Scientist: An arginine near the end of a helix stands out at this site, with both CDR1 and CDR3 of the nanobody binder reaching for it. The target is a DUF559 domain-containing protein from Pseudonocardiaceae.

Its sequence is: MVDACRRLSRRIRLTTAHWNVTLASADGVIIGRPDAWYDDVGLAWEIDSRAFHYGPRDYERTLARNSRYAAAGILVVQTLPARLRDNPEAVAAELEKAHRAAAARPRPPVRIVEGS

The starting nanobody, numbered sequentially along the chain, is: QVQLVETGGGLVQTGGSLRLSCKASGRTDDILAMGWFRQAPGKERDFVAKIFILFDSITYADSVKGRFTISRDNASNMVYLLMNNLKPEDTAVYYCAAALILTGSLNNAENYDYWGQGTQVTVSS

Predicted starting complex, target first:
Amino acid sequence: MVDACRRLSRRIRLTTAHWNVTLASADGVIIGRPDAWYDDVGLAWEIDSRAFHYGPRDYERTLARNSRYAAAGILVVQTLPARLRDNPEAVAAELEKAHRAAAARPRPPVRIVEGS
Amino acid sequence: QVQLVETGGGLVQTGGSLRLSCKASGRTDDILAMGWFRQAPGKERDFVAKIFILFDSITYADSVKGRFTISRDNASNMVYLLMNNLKPEDTAVYYCAAALILTGSLNNAENYDYWGQGTQVTVSS
């Protein structure tokens, strides 16, 4: 799934994404490691390959991650693999729209951790 | 550059079947999706079916659902359109198309990069 998403990302009229890189604030605090990162605009693309989990710890971890992204000024698009199989064009359009929205805002003070 | 060649068109009676073939050559590894369109005299090209290769996602126009089947053979770079239960309104020139870049909905002919020459399908009553 991730390999197909990397190939799709290269075929959309967007800037080049970084894959599986670790992000930090300007102060060096670790924010997260999104599946794809559009460094030019501060957009994270999360491709949730895990099945939906009913456990409260998994839900809490997702909420905590989303809070870290929001606090850092990172725009996030989350995509289920089933949506990509059912309607990849809609996913691409949603991603393009989010990229335009991120580009219209000040880029967040977020950097890629060296050695990612 | 991609070249596309359609074959398999012809004359068939109402209720009959045909299989169209599309051979792709050139930069075939760069093809993102392949589609079939058709154009009746005096009309614009209408979407028939497509396959989004990266995810094996198949879409049909409502007018052909249940009657037409798109398939591909990656080893031979062939895409097929099996047309069953043909009707006079299916009469058209059928075109194969390929997209290398996703710029919009691939139900829309304008978003395809390369086109074949077309093959005539005529369904008599």

Colleague: That is the target's Arg11. The binder's CDR2 lies over Leu8 and Pro88, on neighbouring target helices, and its Lys50 forms a salt bridge with the target's Glu89. All structures and outcomes here are computed, not measured.

Scientist: Take Phe52 to Ile with Ser57 to Val, in CDR2. Phe52 touches the target's Leu8, Pro88 and Glu89, while Ser57 meets Pro88 and hydrogen-bonds to the Arg85 backbone. Would this be expected to raise or lower binding?

Colleague: Lower it sharply, by prediction. The variant finds no reliable placement, and either change could be responsible.

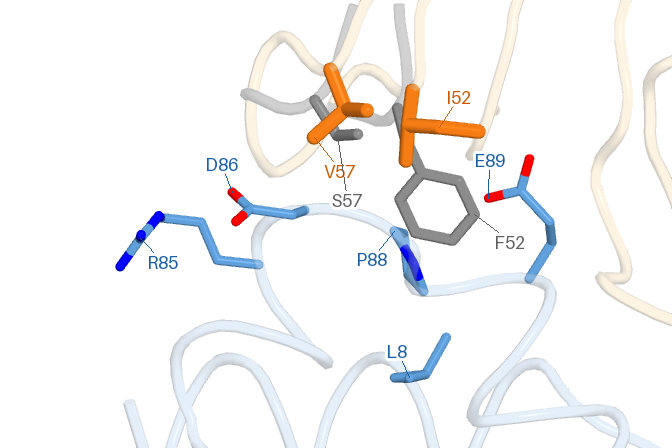
Phe52 to Ile and Ser57 to Val near Leu8, Arg85, Pro88 and Glu89, with old side chains gray, new ones orange and target residues blue. These views use one predicted model apiece and draw its polar contacts as dashes; the text follows the consensus of the predictions, so the two can differ.

Scientist: What do Phe55 to Leu and Thr103 to Leu do to complex formation? Phe55 covers the target's Met1, Ala4, Leu8, Leu84 and Pro88; Thr103, in CDR3, touches its Arg13.

Colleague: It is predicted to be strongly disfavoured, with no dependable docking. Leucine may cover that greasy patch less well than a ring, but the changes aren't separated.

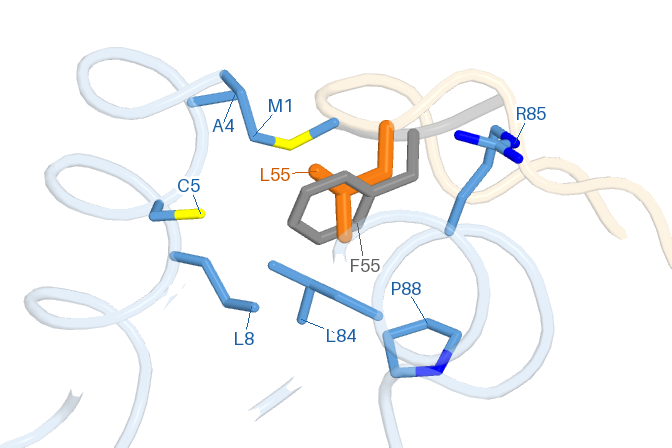
Phe55 to Leu, with the target's Met1, Ala4, Leu8, Leu84 and Pro88.

Scientist: Are Ile31 to Pro and Leu102 to Phe predicted to bring stronger binding? Ile31, in CDR1, grazes Arg11. Leu102, in CDR3, makes a backbone-to-backbone hydrogen bond with Arg11 and touches the target's Glu89 and Ala92.

Colleague: Yes, predicted binding is stronger, and both carry forward. Phe102 keeps those contacts and adds the target's Ile12, Ala93 and Glu96, while Pro31 stays peripheral. The ring plausibly fills more space, though proline could contribute.

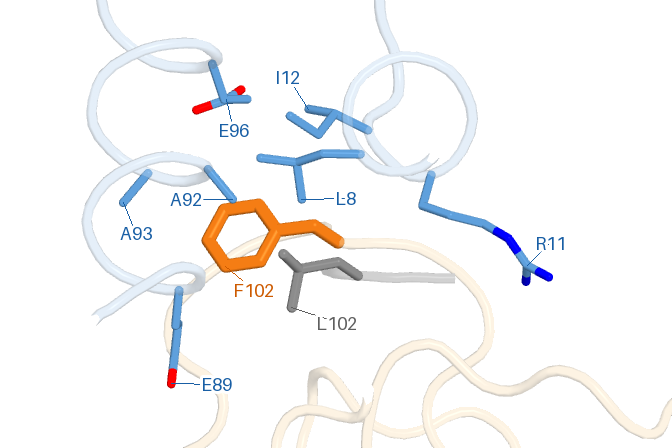
Leu102 to Phe, with the target's Arg11, Ile12, Glu89, Ala92, Ala93 and Glu96.

Scientist: In that design, Ser57 touches Pro88 and now hydrogen-bonds to the target's Asp86 backbone. Does Ser57 to Val alone compromise recognition?

Colleague: No, predicted recognition improves, and Val57 is kept. It gives up the hydrogen bond but stays against Pro88, whose nonpolar ring probably suits it. That casts suspicion on Ile52 in the earlier pair, although the background differs.

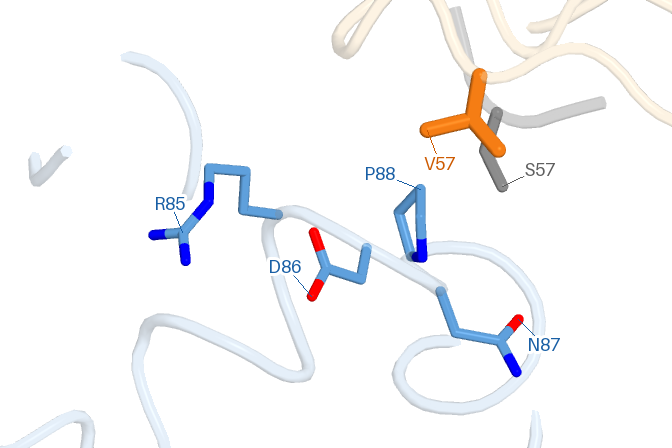
Ser57 to Val, with the target's Arg85, Asp86 and Pro88.

Scientist: Would the binder do better or worse after Asp30 to Phe and Phe102 to Ser? Asp30, in CDR1, has a backbone hydrogen bond with Arg11; Phe102 spans Ile12, Glu89, Ala92 and Ala93.

Colleague: Far worse, the prediction says, with no convincing complex. Serine would leave the ring's space empty, and removing an acid near Arg11 may also cost something.

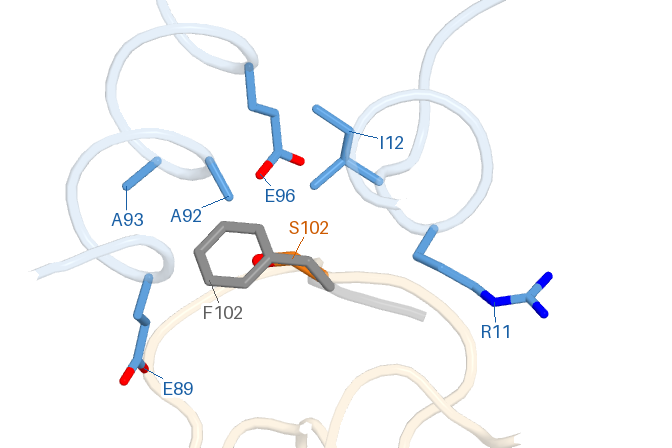
Phe102 to Ser, with the target's Ile12, Glu89, Ala92 and Ala93.

Scientist: Do Phe55 to Gln and Phe102 to Asn improve modelled binding? Phe55 now rests on Ala4, Leu84 and Pro88, and Phe102 on the patch around Ala92.

Colleague: No, predicted binding is much worse, and the placement is uncertain. Polar amides are probably poor substitutes on these largely nonpolar surfaces, though neither can be blamed individually.

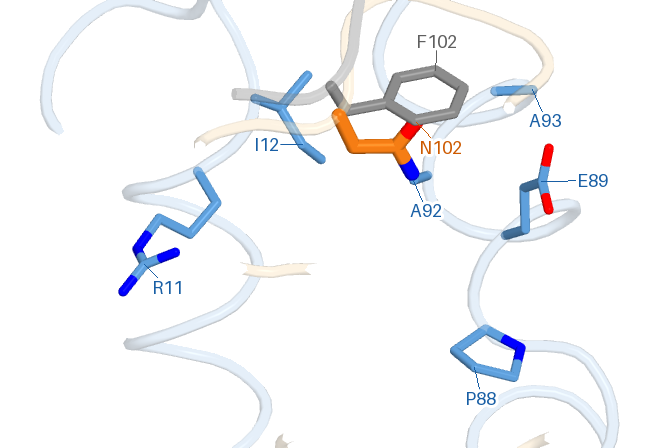
Phe102 to Asn, laid onto the earlier design's pose, with the target's Ile12, Glu89, Ala92 and Ala93.

Scientist: Would Phe102 to Leu alone, at that same patch, be expected to raise or lower binding relative to the best design so far?

Colleague: Lower it greatly, in the model. Leucine keeps the Arg11 backbone bond and the Glu89 contact but loses Ile12, Ala92 and Ala93. This isolates position 102: being hydrophobic is apparently not enough without the ring's reach.

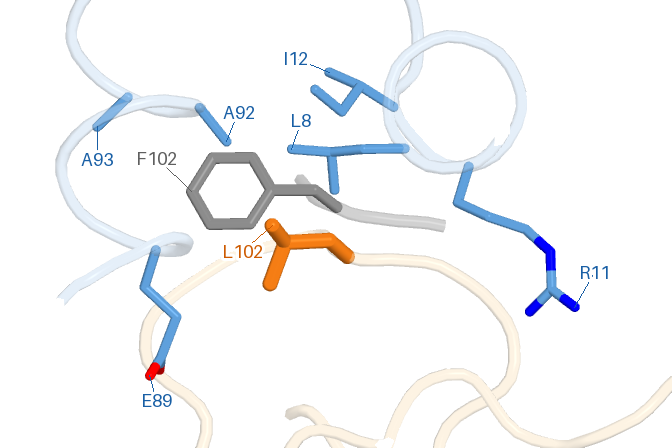
Phe102 to Leu, with the target's Arg11, Ile12, Glu89, Ala92 and Ala93.

Scientist: Leu32, in CDR1, lies against Arg11. How does Leu32 to Gly affect complex formation?

Colleague: It is predicted to be heavily disfavoured, and no trustworthy arrangement emerges. Glycine removes the side chain beside the arginine and may also loosen the loop.

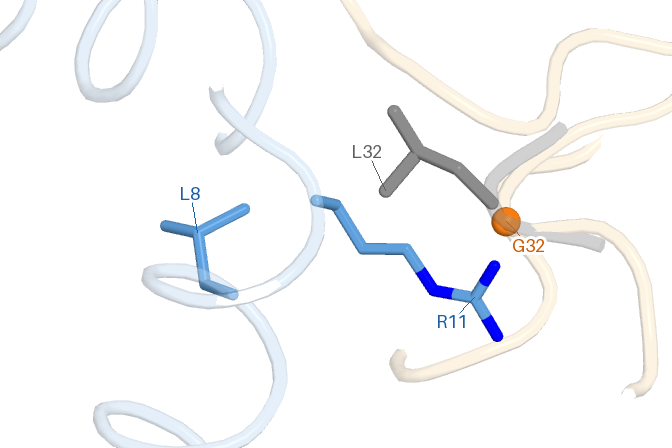
Leu32 to Gly, with the target's Leu8 and Arg11.

Scientist: Leu54, in CDR2, contacts the target's Arg7 and Leu8. Is Leu54 to Asp expected to bring stronger binding?

Colleague: No, modelled binding weakens. Aspartate forms a salt bridge with Arg7 but loses Leu8. An exposed charge pair probably doesn't repay the lost hydrophobic contact.

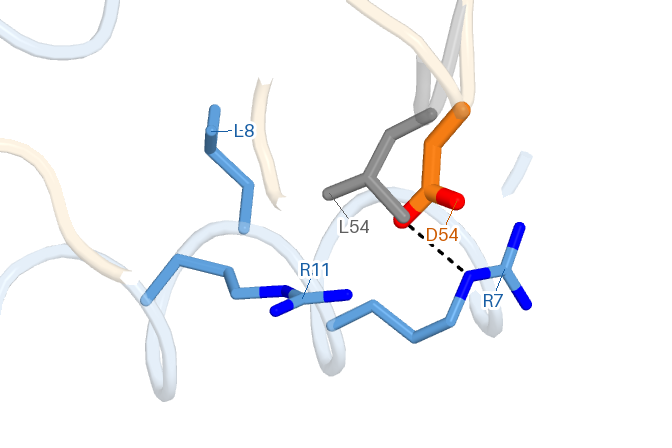
Leu54 to Asp, with the target's Arg7, Leu8 and Arg11.

Scientist: Do Leu54 to Ile and Gly104 to Arg compromise recognition? Leu54 has those same neighbours, and Gly104, in CDR3, only brushes Glu89.

Colleague: No, predicted recognition is about the same, and neither is kept. Ile54 retains Arg7 and Leu8. Arg104 forms a salt bridge with the target's Glu96 but sits near the target's Arg100, so attraction and repulsion may cancel.

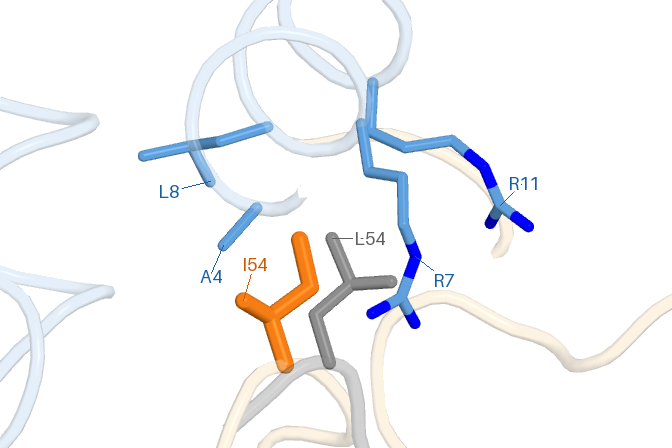
Leu54 to Ile, with the target's Ala4, Arg7, Leu8 and Arg11.

Scientist: Phe52 still touches Leu8, Pro88 and Glu89. Would predicted binding be better or worse after Phe52 to Met?

Colleague: Neither; it is expected to be similar, and Phe52 stays. Methionine loses Leu8 but holds Pro88 and Glu89. Its flexible, unbranched chain may adapt to the space in a way isoleucine cannot.

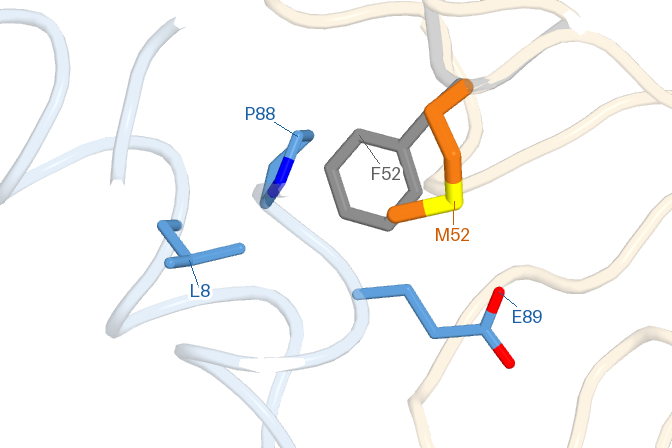
Phe52 to Met, with the target's Leu8, Pro88 and Glu89.

Scientist: Do Leu100 to Trp and Leu106 to Phe, in CDR3, improve computed binding? The binder's Leu100 has a backbone hydrogen bond with Arg11. Leu106 has one with Glu89 and also leans against it.

Colleague: Yes, by prediction, and both join the best design so far. The contacts are unchanged, so they don't explain the gain. The larger rings might brace the loop, but that is conjecture.

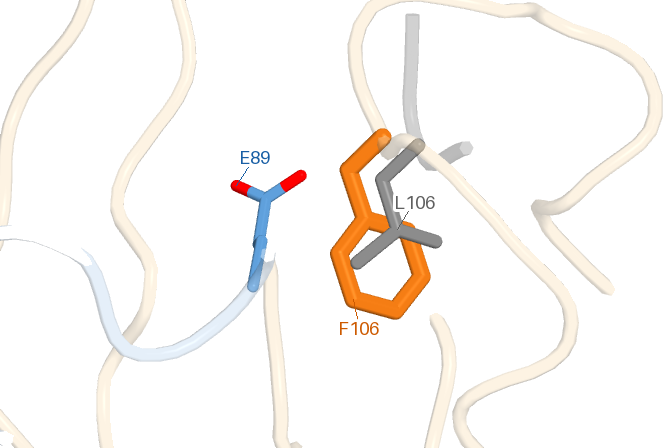
Leu106 to Phe, with the target's Glu89.

Scientist: Would Phe102 to Leu with Phe106 to Leu be expected to raise or lower binding? Phe102 covers Ile12, Glu89, Ala92 and Ala93, and Phe106 sits against Glu89.

Colleague: Lower it a great deal, the model suggests. Both backbone bonds survive, and Leu106 still meets Glu89, but Leu102 misses Ile12 and Ala93. Its earlier result suggests that Leu102 could account for much of the drop.

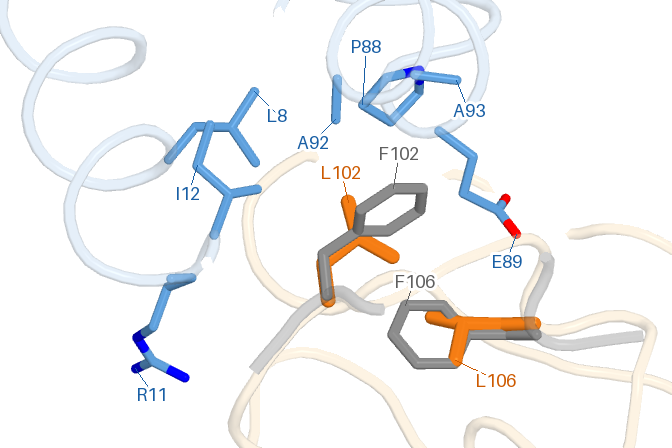
Phe102 to Leu and Phe106 to Leu, with the target's Arg11, Ile12, Glu89, Ala92 and Ala93.

Scientist: What do Leu54 to Thr and Phe55 to Leu do to complex formation? Leu54 touches Arg7 and Leu8; Phe55 touches Ala4, Leu84 and Pro88.

Colleague: It is predicted to be disfavoured. Both positions keep their partners, Thr54 adds a backbone hydrogen bond with Arg7, and Leu55 reaches Leu8. Yet in CDR3, Phe102 loses its Arg11 bond and Ile101 loses the target's Arg11 and Arg13. The smaller pair may shift how the whole binder sits.

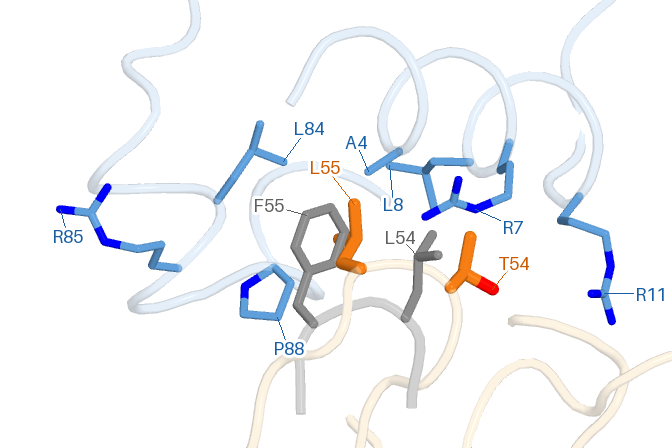
Leu54 to Thr and Phe55 to Leu, with the target's Ala4, Arg7, Leu8, Leu84 and Pro88.

Scientist: Are Asp29 to Val and Phe52 to Tyr predicted to bring stronger binding? Asp29, in CDR1, skims Arg11, and Phe52 lies among Leu8, Pro88 and Glu89.

Colleague: No, predicted binding weakens severely, with no settled docking. Tyrosine's hydroxyl may not fit there, or losing Asp29 may disturb CDR1; this pair can't tell us which.

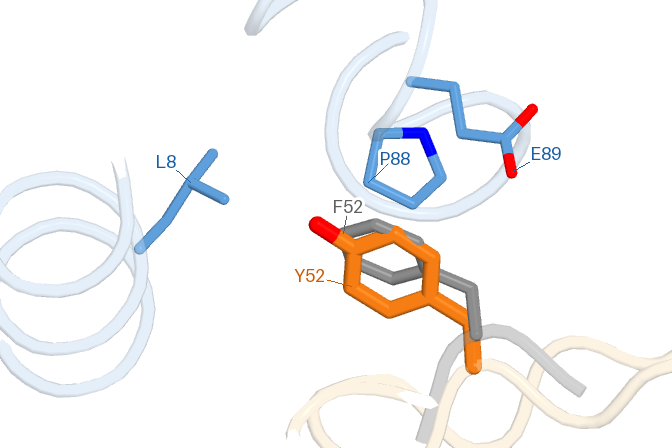
Phe52 to Tyr, with the target's Leu8, Pro88 and Glu89.

Scientist: Do Pro31 to Arg and Phe106 to Leu compromise recognition? Pro31 is just within reach of Arg11, and Phe106 rests against Glu89.

Colleague: Yes, predicted recognition suffers. Arg31 makes no lasting target contact, while Leu106 keeps the Glu89 interactions, so the contacts explain little. A positive charge near Arg11, the lost proline or the lost ring could each matter.

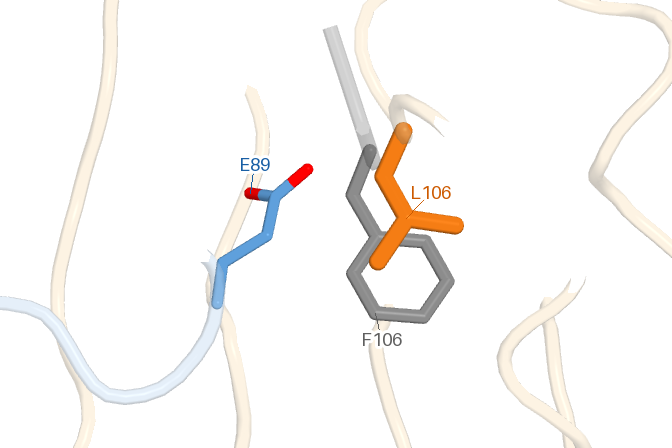
Phe106 to Leu, with the target's Glu89.

Scientist: Which design comes out best overall?

Colleague: The one carrying Ile31 to Pro, Ser57 to Val, Leu100 to Trp, Leu102 to Phe and Leu106 to Phe. It is predicted to bind far better than the start, with moderate confidence in the interface.

Its sequence is: QVQLVETGGGLVQTGGSLRLSCKASGRTDDPLAMGWFRQAPGKERDFVAKIFILFDVITYADSVKGRFTISRDNASNMVYLLMNNLKPEDTAVYYCAAAWIFTGSFNNAENYDYWGQGTQVTVSS

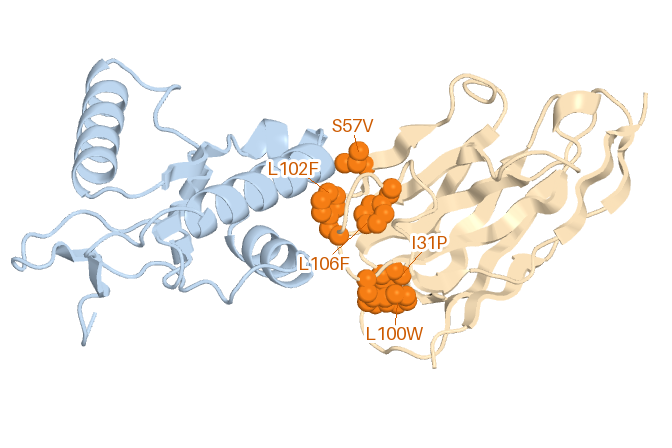
The final complex, with the target pale blue, the binder pale orange and the side chains that differ from the start as orange spheres.

Scientist: So what does this target want from a binder?

Colleague: The predictions favour nonpolar coverage around a set of polar anchors. Binder positions 30, 100 and 102 make backbone hydrogen bonds with the target's Arg11, with Leu32 and Ile101 alongside it, while Lys50 and the backbone at 106 hold the target's Glu89.

The clearest side-chain preference is phenylalanine at 102, reaching the target's Ile12, Ala92 and Ala93. In CDR2, the predictions favour phenylalanine or methionine at 52, a hydrophobic residue at 54 against Leu8, and valine at 57 against Pro88. Phe55, Pro31, Trp100 and Phe106 look worth keeping, though none is tested alone.

They argue against shrinking 102, stripping 32 to glycine, or trading the hydrophobic contact at 54 for a salt bridge.